The target was a DUF2218 domain-containing protein from Phenylobacterium sp., and the sequence used may cover just one domain of it. The binding site ran from the end of a helix through a loop and along an exposed β-strand.

Target sequence: MRSSSTIVTDHSHLYMAQLCHHFVDGAVAVLRDREGRIAFEAGEVYLRSSPVTLMILAQAPEPEALSVLEQTVEDQLRRLAEREPDLDVEWRRAPQPVDARP

Starting design, an 81-residue minibinder: GVYERIVTMRLSEADIDALFESLARQARRNGRRARKVLITAKRDEDGVLVTARLKVETEELARRMLREALRAVEEARRRRQ

Computed backbone of the complex, before any changes:
Amino acid sequence: MRSSSTIVTDHSHLYMAQLCHHFVDGAVAVLRDREGRIAFEAGEVYLRSSPVTLMILAQAPEPEALSVLEQTVEDQLRRLAEREPDLDVEWRRAPQPVDARP
Amino acid sequence: GVYERIVTMRLSEADIDALFESLARQARRNGRRARKVLITAKRDEDGVLVTARLKVETEELARRMLREALRAVEEARRRRQ
């Protein structure tokens, strides 16, 4: 299962780097120029920065695990972005197949 | 007790993926004994300069984790040939 959020901010690279540096205890991060990847126990998070956006993709096997990733990353991002309390961190999950049952 | 090991090397982009995945598996296996593992990669004129920073319980654990990860990189290289 996957979920994504695109956050409009001028500080995208800084936030990405800070997120990759923050997580501990079994988490592993790789930080590149404009990309980051964090392996958590519950799943993985992929980050990409541009001058004006931070894109976050979370991936986990189950809905509950995916929610854990979303909340974990969003909570830390909001702490990092104290000067931008209005950041729009909206998660969009992949659509489920429509099952038309009577 | 926390030991920090920093290793710098030059790797391809694909090698970085193999390094990351091996270290991720090992960190899950070791739990809190592998406090923090961070890989940073910077491209320059000579390729990609990669730094792996491990904060782990012991020096022996750091050496073991790095050895296993580098073996994973070598194995991935052979598969791509």
């Amino acid at each position: 299962m996957r979920s994504s959020s695109t956050i409009v901010t001028d500080h995208s690279h800084l936030y990405m780097a800070q997120l990759c540096h923050h997580f501990v205890d079994g988490a592993v991060a790789v930080l590149r120029d404009r990309e980051g990847r964090i392996a958590f126990e519950a799943g993985e998070v992929y980050l990409r920065s541009s001058p004006v956006t931070l894109m976050i993709l979370a991936q986990a096997p189950e809905p509950e695990a995916l929610s854990v990733l979303e909340q974990t990353v969003e909570d830390q991002l909001r702490r990092l972005a104290e000067r931008e309390p209005d950041l729009d961190v909206e998660w969009r999950r992949a659509p489920q197949p429509v099952d038309a049952r009577p | 007790g926390v030991y920090e090991r920093i290793v710098t090397m030059r790797l391809s982009e694909a090698d970085i993926d193999a390094l990351f995945e091996s270290l991720a598996r090992q960190a899950r296996r070791n739990g809190r004994r592998a406090r923090k593992v961070l890989i940073t990669a910077k491209r320059d004129e000579d390729g990609v300069l990669v730094t792996a920073r491990l904060k782990v319980e012991t020096e022996e654990l750091a050496r073991r984790m790095l050895r296993e990860a580098l073996r994973a990189v070598e194995e991935a290289r052979r598969r791509r040939q």

All structures and binding effects described here were computed, and none was measured. The binder's second strand paired with the target's strand around A29 and L31, while its first helix lay over the target's V28 and V30 and offered acidic side chains to the target's R32 and R37. Every change below is to a binder residue.

The first variant was F20->Y + L23->K + A41->G. F20 had covered the target's V28, A29, V30, R37 and A39, L23 had grazed V28, and A41 had made a backbone hydrogen bond to L31. It underperformed badly in silico and could not be placed reliably on the target. Polar groups beside a hydrophobic patch and a flexible glycine in the pairing strand may each have hurt.

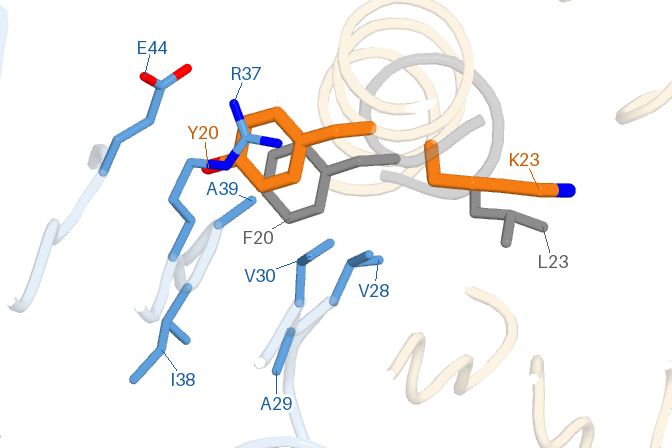
F20->Y and L23->K near the target's V28, V30, R37 and A39, with old side chains gray, new ones orange and target residues blue. Only one of the repeated predictions is pictured each time, with dashes for its possible hydrogen bonds; the text follows the consensus of the predictions, so the two can differ.

In E13->D + D46->R + V48->L, only E13 had a steady contact, a salt bridge to the target's R32. Predicted affinity increased greatly, and this became the working design. D13 kept the bridge and added a backbone hydrogen bond to that arginine, which the binder's A41 now also touched, and the binder's R43 paired with the target's D33. The shorter acid may have let this end settle closer, though R46 and L48 could have helped indirectly.

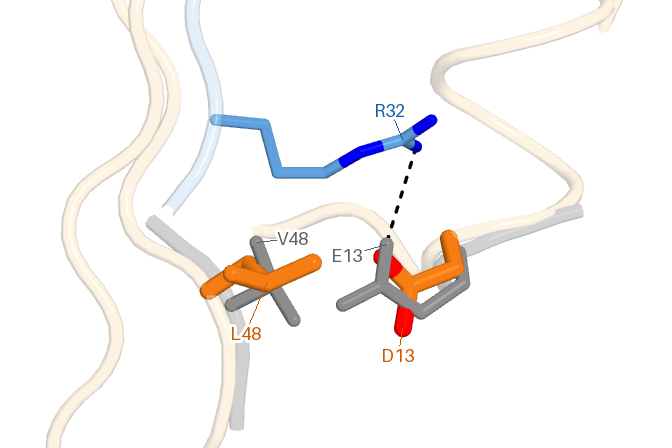
E13->D and V48->L with the target's R32.

Next came I16->M + R32->Y + K36->T. I16 had rested against the target's R32, the binder's own R32 had paired with the target's D25, and K36 had touched the target's H21 and V24 while hydrogen-bonding to the H21 backbone. Predicted affinity fell steeply, and no dependable complex emerged. Threonine was probably too short to stand in for lysine, although the other changes may have contributed.

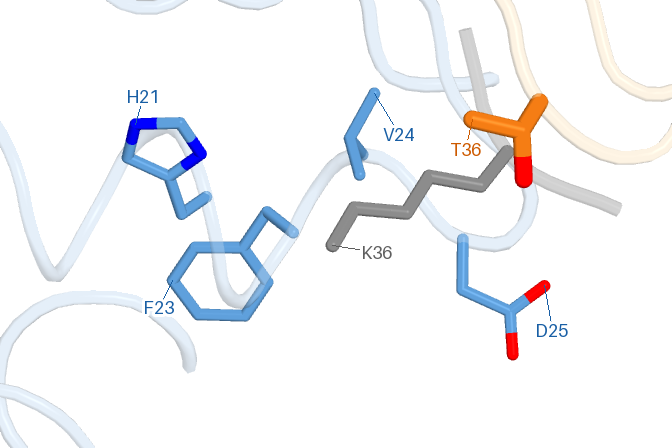
K36->T beside the target's H21, F23, V24 and D25.

I16->V + T40->L altered the isoleucine against the target's R32 and a threonine that just reached the target's L31. The variant outperformed the working design in silico and replaced it. L40 made a proper contact with L31, while V16 only brushed the target's V30 and R32. A better hydrophobic match across the paired strands was one plausible reason.

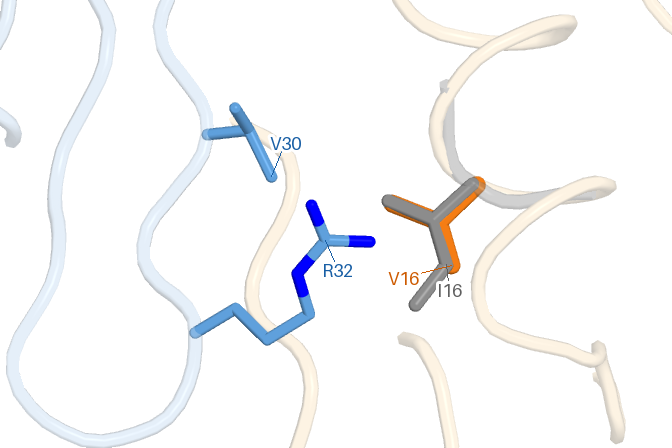
I16->V next to the target's V30 and R32.

V16->I + L40->N + A41->P changed that valine, the leucine against the target's L31, and the alanine that bonded to the L31 backbone and touched the target's R32. A large decrease in predicted affinity followed. I16 and P41 both met the target's V30, but N40 hardly reached L31 and the backbone bond at position 41 disappeared. Proline has no amide hydrogen to donate, so it likely frayed the strand pairing.

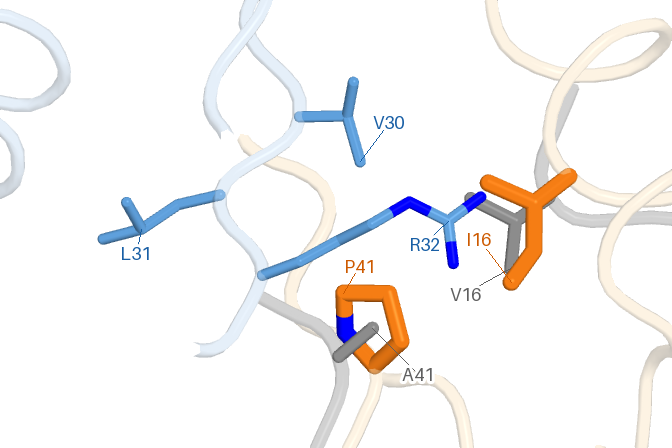
A41->P and V16->I along the target's V30, L31 and R32.

With L40->T + L48->G, the residues replaced had leaned on the target's L31 and skimmed its R32, respectively. This variant underperformed by a wide margin in silico. T40 retained only a faint contact with L31, and G48 had none with the target. Besides the lost hydrophobic contact, glycine may have destabilized the binder's third strand.

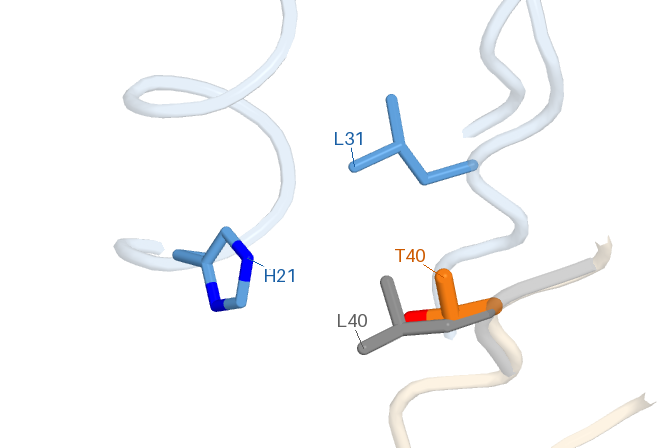
L40->T opposite the target's H21 and L31.

R32->G + K36->R involved a binder loop arginine that by then had no steady partner, and the lysine that lay against the target's H21 and F23 and bonded to the H21 backbone. Predicted affinity was essentially unchanged, and the working design was kept. R36 hydrogen-bonded to the backbones of both H21 and F23, suggesting that either long, basic side chain could serve the carbonyls at the end of the target's helix.

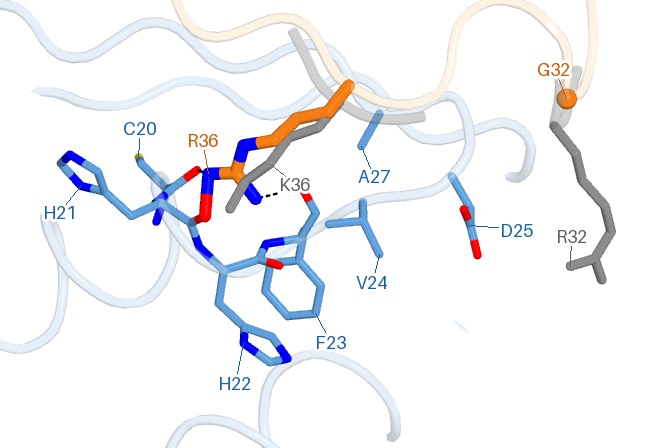
K36->R and R32->G near the target's C20 to D25 and A27.

D17->E + R43->I changed two salt-bridging residues: D17 had paired with the target's R32, and R43, though close to that same positive charge, had paired with the target's D33. In silico the variant underperformed severely, and its placement was uncertain. Isoleucine could not pair with D33, and the longer acid may have fitted less well.

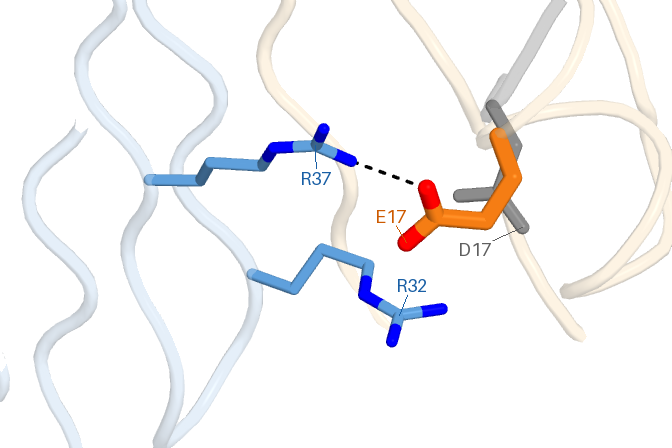
D17->E with the target's R32 and R37.

In K36->I + I39->W, the lysine had engaged the target's H21 and F23, and the isoleucine had touched the target's V30 while its backbone paired with A29 and L31. Predicted affinity dropped sharply, with no trustworthy binding arrangement. An isoleucine side chain cannot donate hydrogen bonds, and tryptophan may have been too bulky beside V30.

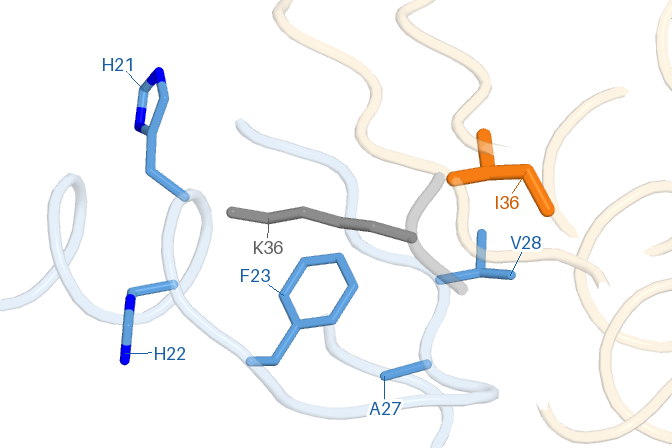
K36->I overlaid on the working design's pose, near the target's H21, H22, F23, A27 and V28.

L23->R + L38->Y replaced one leucine at the edge of the target's V28 and another against its C20, H21 and A29. The result was a major decrease in predicted affinity. R23 reached V28 and Y38 kept the leucine's partners, but the binder's F20 shifted from the target's A29 toward I38 and E44, and the binder's E21 came near the like-charged E44. The larger side chains seem to have pushed the binder out of position.

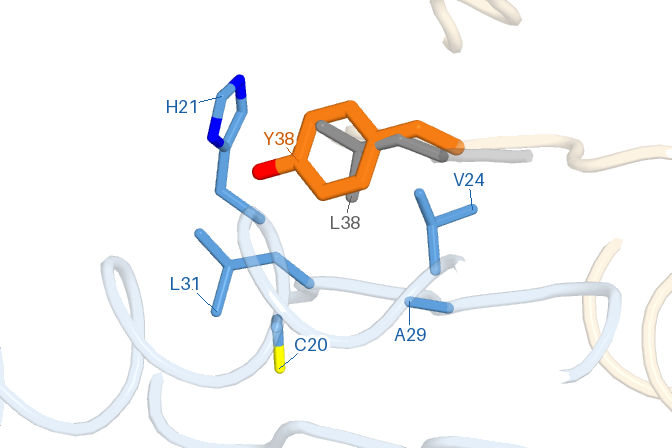
L38->Y among the target's C20, H21, V24, A29 and L31.

R10->Y + L23->F paired a residue with no steady target contact and the leucine that grazed the target's V28. Predicted affinity increased, and both changes were carried forward. F23 sat firmly against V28, the binder's K36 gained hydrogen bonds to the target's C20 and F23 backbones, and the binder's L48 met the target's R32. The ring probably covered the valine better, though an indirect effect of Y10 could not be excluded.

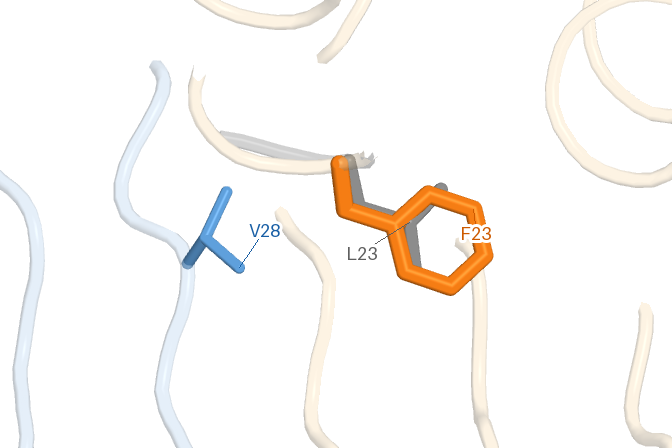
L23->F beside the target's V28.

Before D17->R + A27->H, the aspartate had paired with the target's R32 and the alanine had lightly touched its G26 and V28. The variant fell far short of the working design in silico. H27 contacted the target's G26, A27 and V28 and bonded to the A27 backbone, but R17 lost the salt bridge and sat near the target's R37. Reversing a charge in front of these arginines likely outweighed the added contacts.

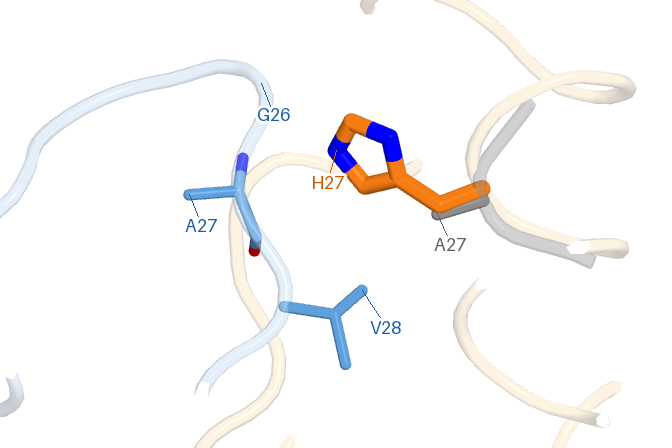
A27->H against the target's G26, A27 and V28.

F20->I + I39->M + L40->F altered the hydrophobic center, where F20 had spanned the target's V28 to V30, R37 and A39, I39 had touched V30, and L40 had touched L31. It underperformed heavily in silico and yielded no reliable complex. Isoleucine probably could not cover the same surface as the ring, but the three changes could not be separated.

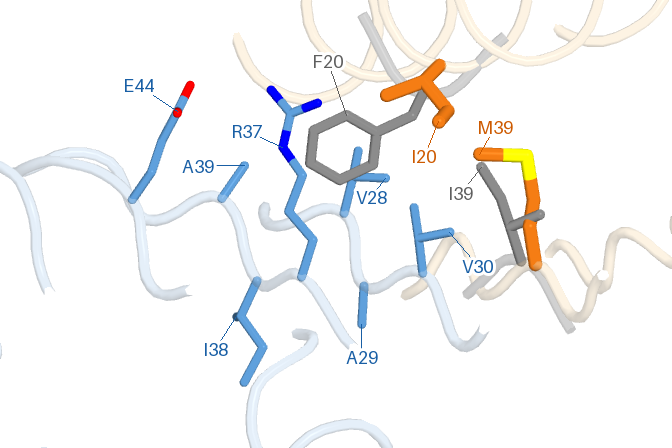
F20->I and I39->M facing the target's V28 to V30, R37 to A39 and E44.

D13->I + F23->M + L38->E replaced the acid bound to the target's R32, the ring on its V28, and the leucine against its H21 and A29. Predicted affinity decreased drastically, and the binder's position was left undefined. Removing a salt bridge while putting a charge into a largely nonpolar contact may explain this.

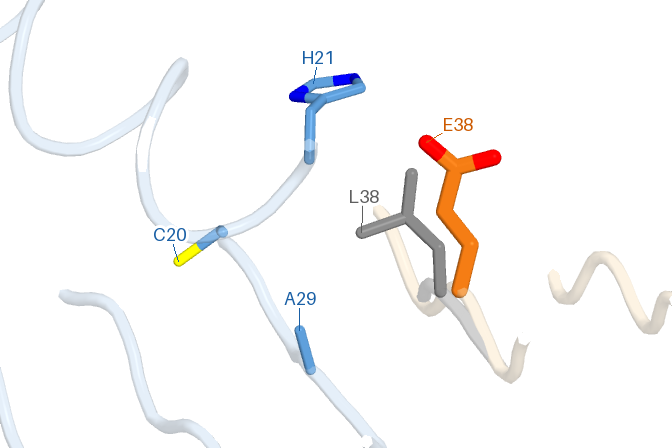
L38->E overlaid on the working design's pose, near the target's C20, H21 and A29.

In V16->I + L40->F + R43->E, the old residues had respectively brushed the target's V30 and R32, rested on L31, and paired with D33. Predicted affinity was much lower. F40 touched the target's H21 as well as L31, and I16 skimmed V30, but E43 found no partner and the binder's D17 lost its bridge to the target's R32. An acid facing D33 may have loosened this whole end.

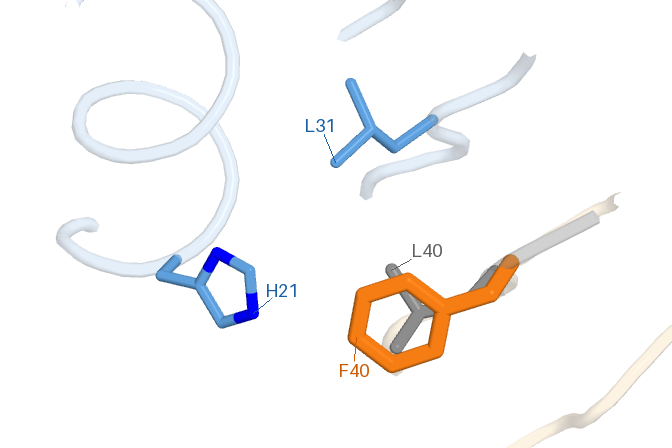
L40->F against the target's H21 and L31.

V37->A + L38->I changed a valine that touched the target's V28 and paired with its A27 and A29 backbones, and the leucine against its H21 and A29. This variant underperformed in silico. A37 kept those contacts and I38 added the target's C20, but the binder's K36 lost its hydrogen bonds to the target's C20 and F23. Alanine's smaller surface and weaker preference for strands may also have counted.

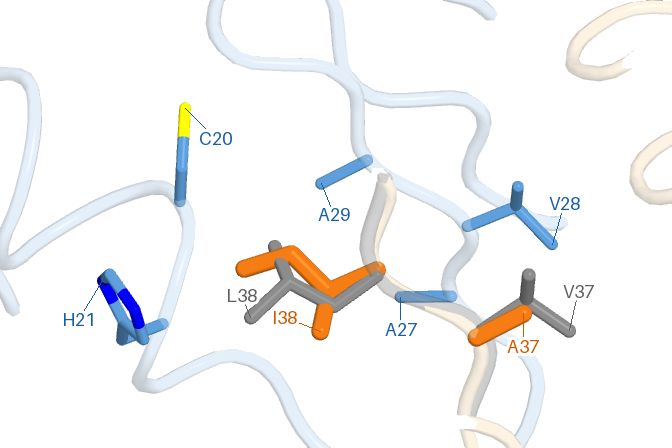
V37->A and L38->I with the target's C20, H21 and A27 to A29.

V16->S + F20->Y acted on the valine at the fringe of the target's V30 and R32 and the ring spanning V28 to V30, R37 and A39. Predicted affinity decreased. S16 hydrogen-bonded to the target's R32, and Y20 kept the ring's contacts while bonding to the target's E44 and A39 backbone. The contacts alone did not explain the decline, though burying hydroxyl groups may have cost more than the bonds returned.

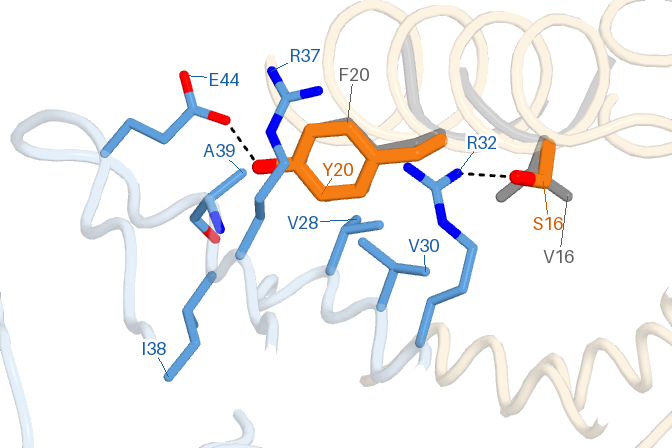
F20->Y and V16->S near the target's V28, V30, R32, A39 and E44.

F23->L + L48->A shrank side chains that had lain against the target's V28 and R32, respectively. In silico, it underperformed the working design by a large amount. L23 only grazed V28, A48 lost touch with the target, and the salt bridges from the binder's D13 and R43 disappeared. Bulk at position 48 may have supported that charged cluster.

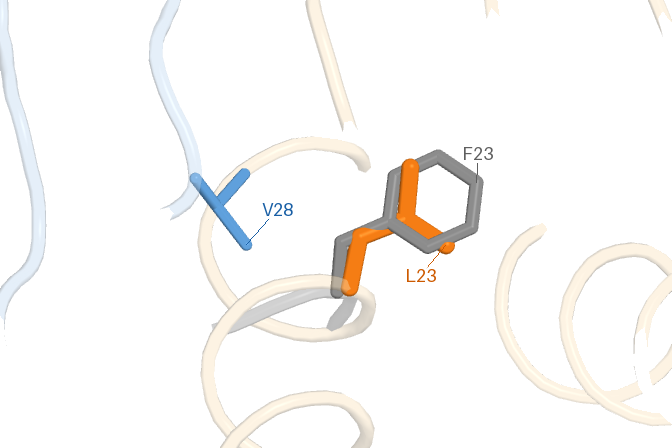
F23->L next to the target's V28.

E21->V + L40->P + A41->L replaced the glutamate paired with the target's R37, the leucine on its L31, and the alanine that bonded to the L31 backbone and touched the target's R32. Predicted affinity plunged, and no credible complex was obtained. Proline probably distorted the pairing strand, while valine could not form the salt bridge.

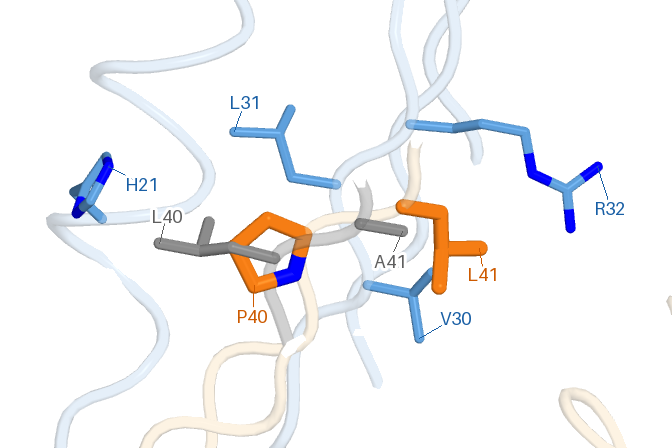
A41->L and L40->P by the target's H21, V30, L31 and R32.

The best design overall carried R10->Y + E13->D + I16->V + L23->F + T40->L + D46->R + V48->L. It far outperformed the starting design in silico, and its interface was predicted with confidence.

Final sequence: GVYERIVTMYLSDADVDALFESFARQARRNGRRARKVLILAKRDERGLLVTARLKVETEELARRMLREALRAVEEARRRRQ

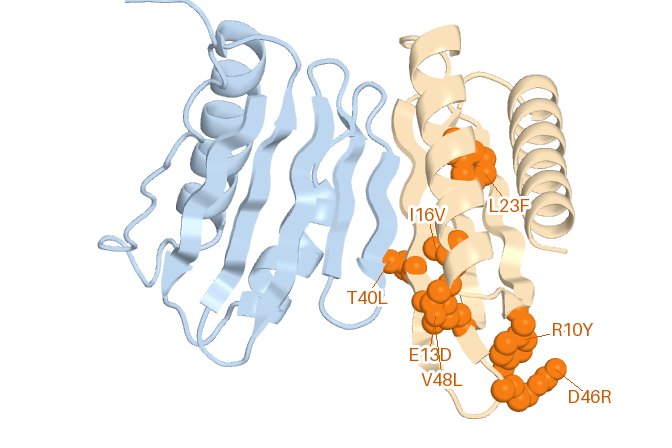
The final complex, with the target pale blue, the binder pale orange and side chains that differ from the start as orange spheres.

For this target, the predictions favored an unbroken binder strand whose backbone at positions 35, 37, 39 and 41 paired with the target from D25 to L31. Around it they favored hydrophobic side chains: the binder's F20 and F23 over the target's V28 patch, V37 and I39 against V28 and V30, and L38 and L40 against H21, A29 and L31. The preferred charges were acids at binder positions 13, 17 and 21 for the target's R32 and R37, arginine at 43 for its D33, and lysine or arginine at 36 for the backbone at its helix end. Leucine at 48 appeared to support the contacts around the target's R32.

Because changes always came in groups, these preferences were inferences. The predictions argued against proline or glycine in the binder's strands, removed or reversed interface charges, polar groups in the hydrophobic center, and much larger side chains at binder positions 38 and 39.